Side-chain recognition between a minibinder and pantothenate synthetase

A surface that mixes aromatic rings with charged groups asks two things of a partner: nonpolar side chains to cover the rings, and polar ones placed well enough to repay the cost of displacing water. This site on pantothenate synthetase from Bacillus cereus poses that problem, with tyrosines and histidines lying among arginines and lysines on helices and loops. The partner here is a helical minibinder of 90 residues. Every structure and binding effect described is a computed prediction, not a measurement.

Target sequence: MKIINTVQEMQQITNELRASGKSIGFVPTMGYLHEGHATLLRKAREENEIVVLSVFVNPLQFGPNEDLDRYPRDIDRDENVAKENSVDYLFYPSVEEMYPAEQTTTVEVVKRTDVLCGKQRPGHFAGVAIVLMKLFNITLPTRAYFGMKDAQQVAVIEGFVADFNIPVTIVPVDIVREEDGLAKSSRNVYLSPEEREEALHLYRSLCIAKERIETGERNAEIITTLVKEYIETYTKGTVDYADLYAYPSLQVVDKIEGRIILAIAVKFDNVRLIDNITLTVK

Starting binder: GYLEVIEKFVEKLENLLENGEATYENLVKAALELKNEEGYEGLLDFLDYFFEDALIYMKENGDDESMKEFRKQFYEFAIEQLKYYAEQLR

Predicted complex (target, then binder):
Amino acid sequence: MKIINTVQEMQQITNELRASGKSIGFVPTMGYLHEGHATLLRKAREENEIVVLSVFVNPLQFGPNEDLDRYPRDIDRDENVAKENSVDYLFYPSVEEMYPAEQTTTVEVVKRTDVLCGKQRPGHFAGVAIVLMKLFNITLPTRAYFGMKDAQQVAVIEGFVADFNIPVTIVPVDIVREEDGLAKSSRNVYLSPEEREEALHLYRSLCIAKERIETGERNAEIITTLVKEYIETYTKGTVDYADLYAYPSLQVVDKIEGRIILAIAVKFDNVRLIDNITLTVK
Amino acid sequence: GYLEVIEKFVEKLENLLENGEATYENLVKAALELKNEEGYEGLLDFLDYFFEDALIYMKENGDDESMKEFRKQFYEFAIEQLKYYAEQLR
């Protein structure tokens, strides 16, 4: 594994790799590598000849007070996780390397932003779009890997890749789950023991819905009602939403066809949890 | 509301940091102590939006001694970011 700290060197390497016909799998991160990132890296390793991992804390997602040099980093641990997952190149640029001068261009994301769980910060998707457009032009990936834990973000990324004809395939990676199917999440720690036992039913409700769709059901309201009723029967949680959309457009559908997402949010006493699945129908 | 729950959480983290108790477990406990406050879900959304990967990382690596400096630096940074965003809400 080679660590690369400059845009110029990283871009030179990836230009040469692509010119030689090598495929590049790309996993962008902000560091703090955990099993979720390792899952993305393993899939990238399986599907590509070269694996590039980026670790970059994007200042557009943080307040102006900061010396991002004080943002806690554990490069030695991140480097070890990268090596254990057979990463070829670790792109680890400074903020000054990525943003050497005042930007002359902004990006506005105008669709796929107004559904599912709302984001607390305006401009998030603009910041994500800018940094990923830069990273894609630096790393020249054949495929880029994103976890479906934030399915809305993946849909936004797919949208602007298509809008700009960026020659990268966005690979959505299934949510990493506990043995009982519960989606792994930082929020799971807030569940009481009783809530944790009930939480397996979130994923089970989605699996039941998937089976009904696969056996012929095409009415979206029947499916979302089935999921809501199952969750309310088997848990003490309150269903905040159970929604079905075309994916990645995130348009409301009455008839289930093509690629869709079924997404839920369930409020327990201690915490609100989310989950989703995607299907391609016919 | 949302501002008050952030300010209360910051105070809890400051006390934990000052007392040498800046652990992942104590951060989680501090958040749970606020579960009945108006704005609690907003606090958890904020933590997810800015810190989810770091929180998962701390959970997976535990509260062992090798993580002590990382946890201290995380608390210091999180407190600073939460105070900044609390100011934006005023």

At the start, the binder's second helix covers target Val189 and Tyr190, and its third presents carboxylates to target Arg187. The fourth lies against target Tyr32 and His34, and the fifth against target Pro72. Each round makes replacements in the best design so far, called the reference.

In round 1, the A54P variant is predicted to perform on par with the reference and is not kept. Proline, like alanine, rests against target Tyr32. It usually disrupts a helix, but this position is near the beginning of the fourth helix, where its ring is probably easier to accommodate.

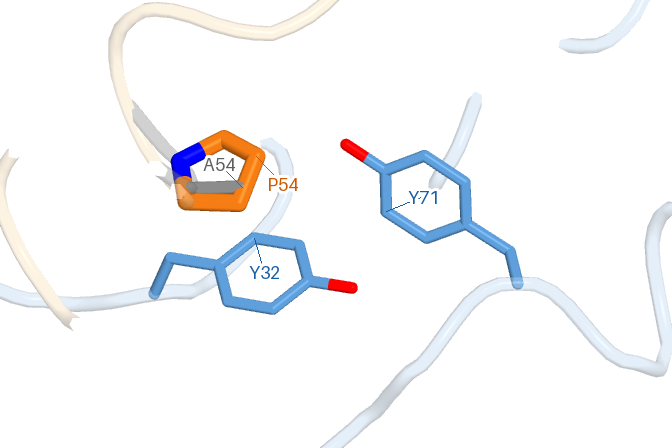
A54P is shown with target Tyr32 and Tyr71, the old side chain in gray, the new in orange and the target residues in blue. In every panel, a dashed line is a polar contact in that particular model; a bond that most other predictions lack is treated as absent in the text.

In round 2, L32V/D48V is expected to make the binder far less potent and is dropped. In the reference, binder Leu32 touches target Tyr190 and Asn270, while binder Asp48 hydrogen-bonds to target Ser186 and pairs with Arg187. The variant cannot be placed reliably. A shorter nonpolar group, a missing charge or both could be responsible.

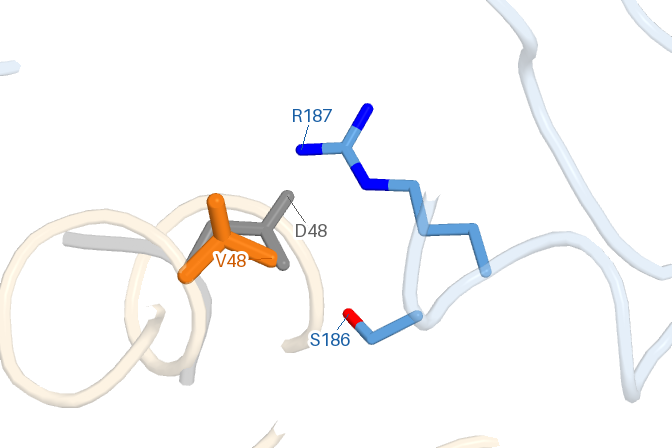
D48V is shown with target Ser186 and Arg187.

With F77Y in round 3, predicted affinity is retained, and the reference stands. On the fifth helix, tyrosine keeps the contacts with target Tyr71 and Pro72 and also reaches Arg70. Binder Tyr49 gains a hydrogen bond to the backbone of target Gln61, but these additions bring no evident benefit.

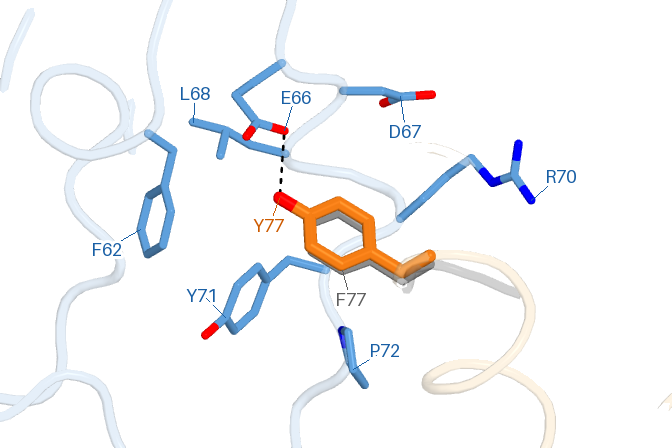
F77Y is shown with target residues including Arg70, Tyr71 and Pro72.

The S66E variant of round 4 is modelled to bind about equally well and is set aside. Serine, on the fifth helix, hydrogen-bonds to target Arg77, whereas glutamate finds no lasting partner. The bond appears dispensable, and a nearby opposite charge does not guarantee a salt bridge.

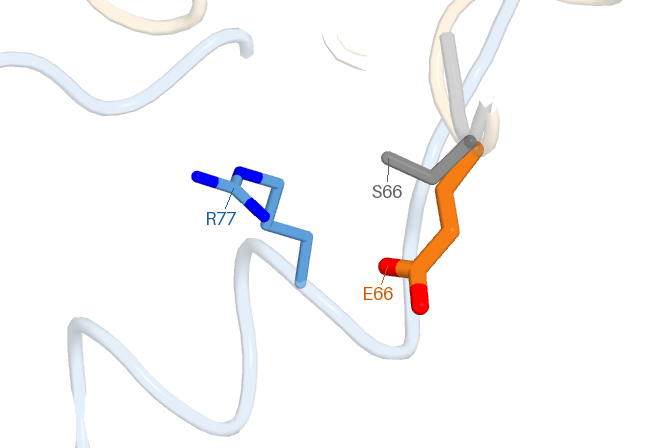
S66E is shown with target Arg77.

In round 5, D48E/A54I is predicted to perform better and becomes the reference. Binder Glu48 keeps the salt bridge to target Arg187 but gives up Ser186, which binder Glu52 and Leu55 now engage. Binder Ile54 offers target Tyr32 a larger nonpolar surface than alanine does. Either replacement might supply the gain, which comes despite a lost hydrogen bond from binder Glu41 to the backbone of target Arg272.

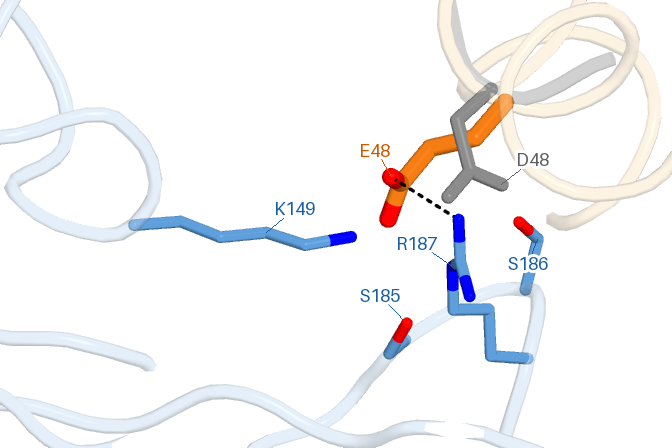
D48E is shown with target Lys149, Ser185, Ser186 and Arg187.

In round 6, E41D/D53L is expected to leave the binder far less potent and is rejected. Binder Glu41 pairs with target Arg187 in the reference, and binder Asp53 hydrogen-bonds to target His34 beside His37. No dependable arrangement emerges for the variant, so the cause is uncertain, although aspartate has less reach than glutamate and a leucine side chain cannot hydrogen-bond.

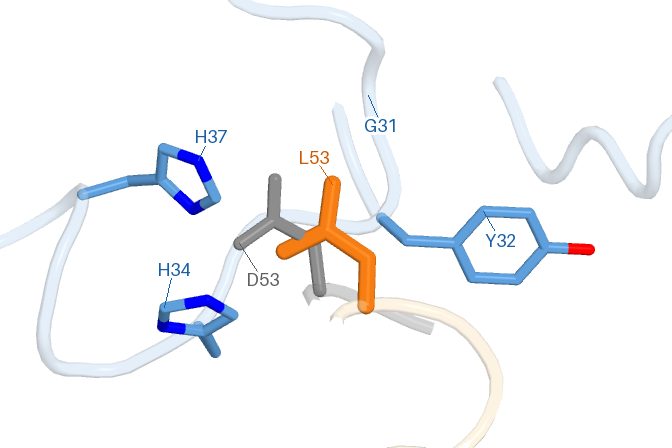
D53L is shown with target Gly31, Tyr32, His34 and His37.

With Y24H/N61E in round 7, predicted affinity improves, and both replacements are carried forward. Binder His24 stays against target Val189, as tyrosine does. In a binder loop, Glu61 turns a hydrogen bond with target Arg77 into a salt bridge, while binder Ile56 and Lys59 gain contact with target Ser185 and Val189, respectively. The charge pair is a plausible contributor, but neither replacement is tested alone.

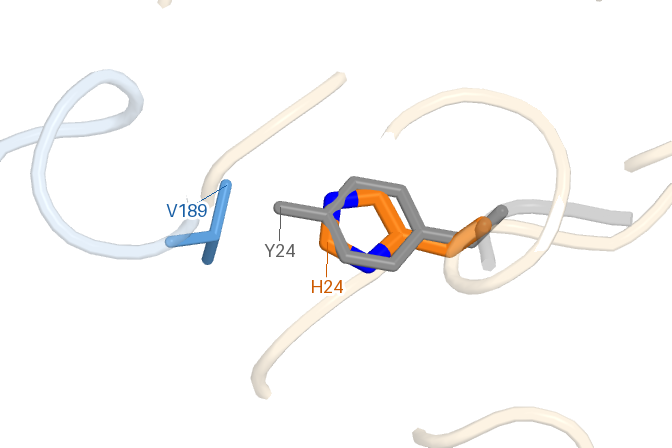
Y24H is shown with target Val189.

The E41Q/Y84G variant of round 8 is modelled to bind about as well as the reference, which stays. Binder Glu41, by now lying against target Lys267, gives way to a glutamine that only grazes that region. Glycine removes the contact of binder Tyr84 with target Pro64. Neither original side chain seems essential here.

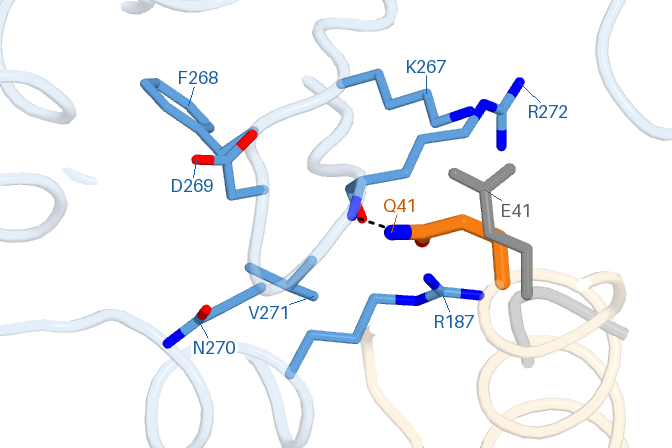
E41Q is shown with target Arg187 and the stretch from Lys267 to Arg272.

In round 9, D53N/S66A is predicted to perform worse and is not kept. Binder Asn53 preserves the hydrogen bond to target His34 but loses His37, and binder Ala66 gives up only a faint contact with target Arg77. Since the serine appears dispensable in round 4, the lost charge at binder position 53 is the likelier cause.

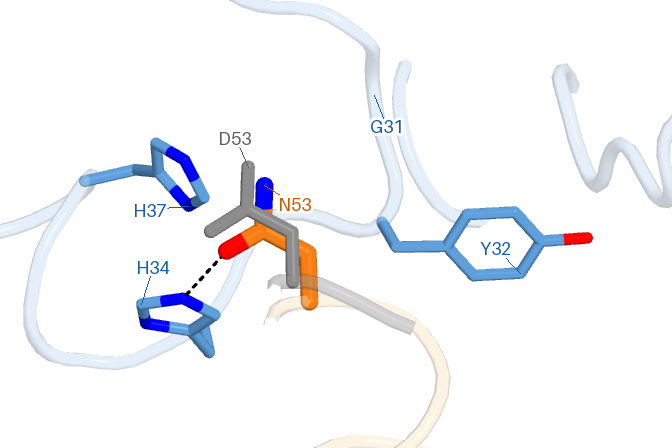
D53N is shown with target Gly31, Tyr32, His34 and His37.

In round 10, F50I/K59S is expected to leave the binder about equally potent, and the reference is unchanged. On the third helix, isoleucine takes over phenylalanine's contact with target Phe62, suggesting that an aliphatic group can stand in for the ring. Binder Ser59 scarcely reaches target Val189, which the longer lysine touches.

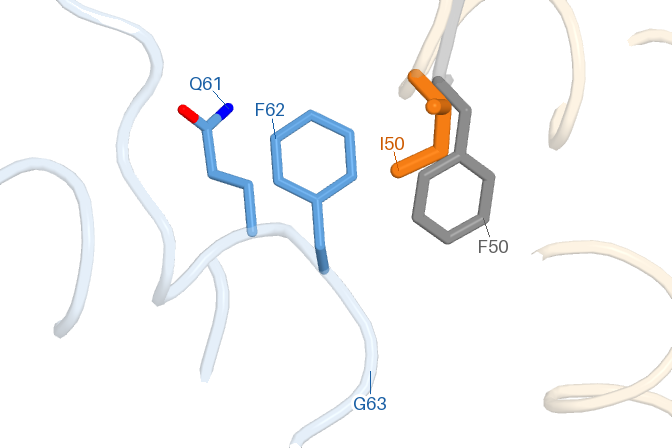
F50I is shown with target Gln61, Phe62 and Gly63.

With L44W/D53W in round 11, predicted affinity falls steeply, and the pair is discarded. Binder Leu44 fits against target Tyr190 and Val271, whereas tryptophan meets Tyr190 and Arg187. The binder's second helix loses nonpolar contacts with target Val189 and Tyr190, perhaps through crowding. Binder Trp53 still bonds to target His34 but lacks the charge and the His37 contact. New polar links elsewhere do not compensate.

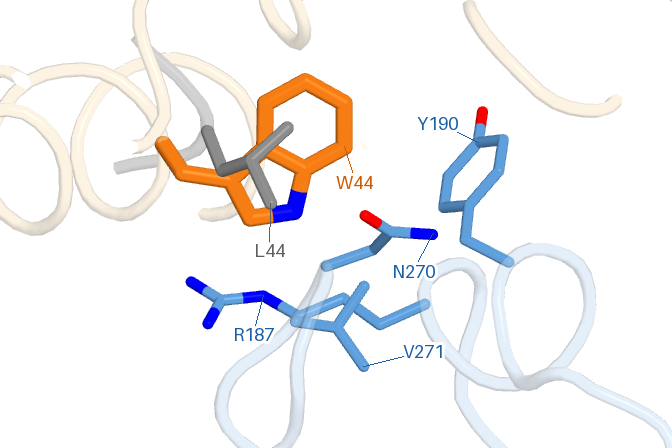
L44W is shown with target Arg187, Tyr190, Asn270 and Val271.

The F50H/F74M variant of round 12 is modelled to bind worse and is dropped. Binder His50 trades contact with target Phe62 for a hydrogen bond to the Gln61 backbone. Binder Met74 only brushes target Pro72, where phenylalanine sits closely. Both replacements reduce nonpolar contact, and either may account for the decline.

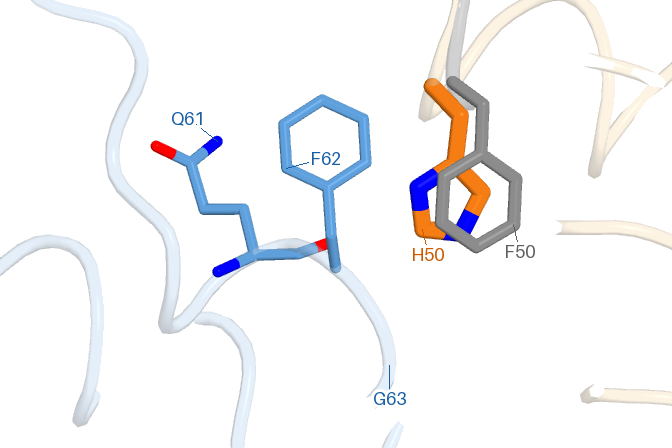
F50H is shown with target Gln61, Phe62 and Gly63.

In round 13, F77V is predicted to perform better and becomes the reference. Valine touches target Arg70, Tyr71 and Pro72, just as phenylalanine does, so its own contacts do not explain the gain. Elsewhere, binder Glu48 pairs with target Lys149, binder Tyr49 meets target Phe62, and the backbone of binder Phe50 bonds to target Tyr71. Binder Asp53 leaves target His34 for Lys149 and Ser186. A side chain smaller than phenylalanine or tyrosine may let the interface settle differently.

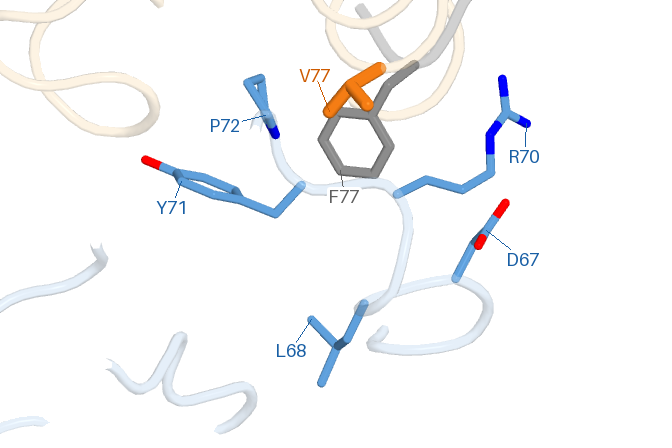
F77V is shown with target Asp67, Leu68, Arg70, Tyr71 and Pro72.

In round 14, D53T/Y84H is expected to make the binder far less potent and is rejected. Binder Thr53 lies against target Tyr32, without aspartate's salt bridge to Lys149 or hydrogen bonds to Ser186. Binder His84 loses target Pro64 and just skims Asn65. Because glycine is tolerated at that position in round 8, suspicion falls mainly on the threonine.

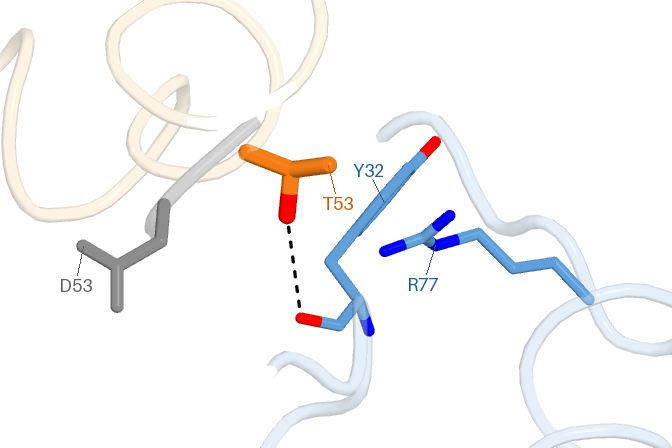
D53T is shown with target Tyr32 and Arg77, with the old binder laid onto the new pose.

With Y49Q/D53T in round 15, predicted affinity is greatly diminished, and the reference stands. Threonine again exchanges aspartate's polar network for contact with target Tyr32. Binder Gln49 keeps the hydrogen bond to target His124 but loses tyrosine's hold on Gln61, Phe62 and Arg121. The repeated decline points toward D53T, though the missing ring may add to it.

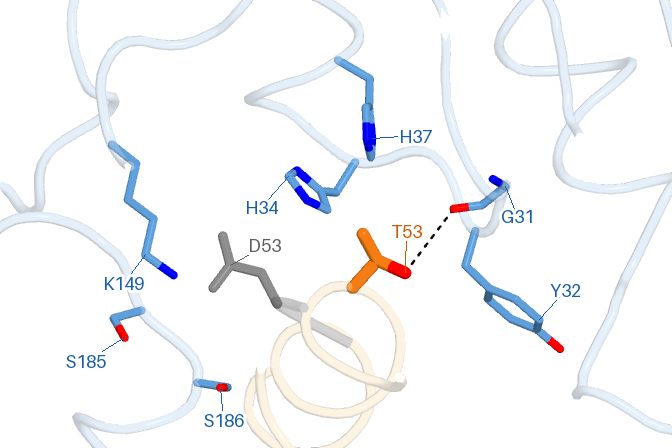
D53T is shown with target residues including Tyr32, His34, Lys149 and Ser186.

The V28M/D53S variant of round 16 is modelled to bind far worse and is not kept. Binder Met28 retains target Tyr190 but loses Val189, and binder Ser53 meets target Tyr32 and His34 in place of Lys149 and Ser186. The binder shifts, and its Tyr49 parts from target Gln61 and Phe62. The result fits a need for the carboxylate, although the longer methionine could share the blame.

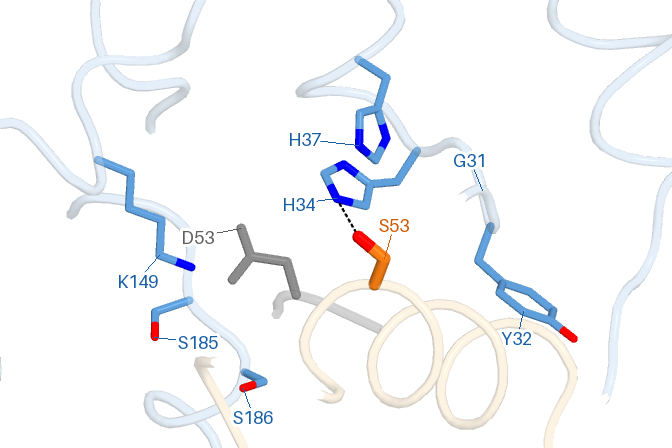
D53S is shown with target residues including Tyr32, His34, Lys149 and Ser186.

The best design overall is the reference from round 13. It carries Y24H/D48E/A54I/N61E/F77V and is predicted to bind far better than the starting design, with a confidently modelled interface.

Final binder: GYLEVIEKFVEKLENLLENGEATHENLVKAALELKNEEGYEGLLDFLEYFFEDILIYMKEEGDDESMKEFRKQFYEVAIEQLKYYAEQLR

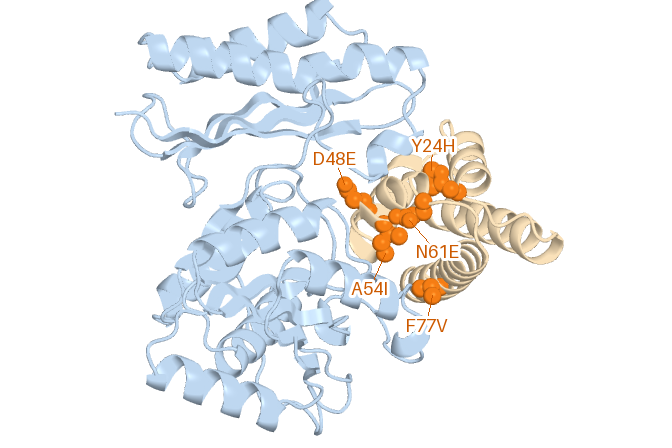
The whole final complex shows the target in pale blue, the binder in pale orange and the side chains that differ from the start as orange spheres.

The predictions favor a binder that meets this target's basic residues with carboxylates. The strongest case is binder Asp53, beside target Lys149 and Ser186: every variant lacking it fares worse, although each also carries another replacement. Binder Glu48 pairs with target Lys149 and Arg187, and binder Glu61 with target Arg77. Their benefit cannot be separated from that of binder Ile54 and His24, which respectively accompany them.

Around these charges, the predictions favor nonpolar groups of fitted size. Binder Val28, Leu32 and Leu44 surround target Tyr190, and binder Ile54 covers target Tyr32. Binder Tyr49 and a hydrophobic residue at position 50 meet target Phe62, while binder Phe74 and the compact Val77 meet target Pro72. Binder positions 59, 66 and 84 appear more permissive. The paired replacements suggest avoiding neutral side chains at binder positions 48 and 53, extra bulk at 28 and 44, and polar groups that gain a hydrogen bond at the expense of nonpolar contact.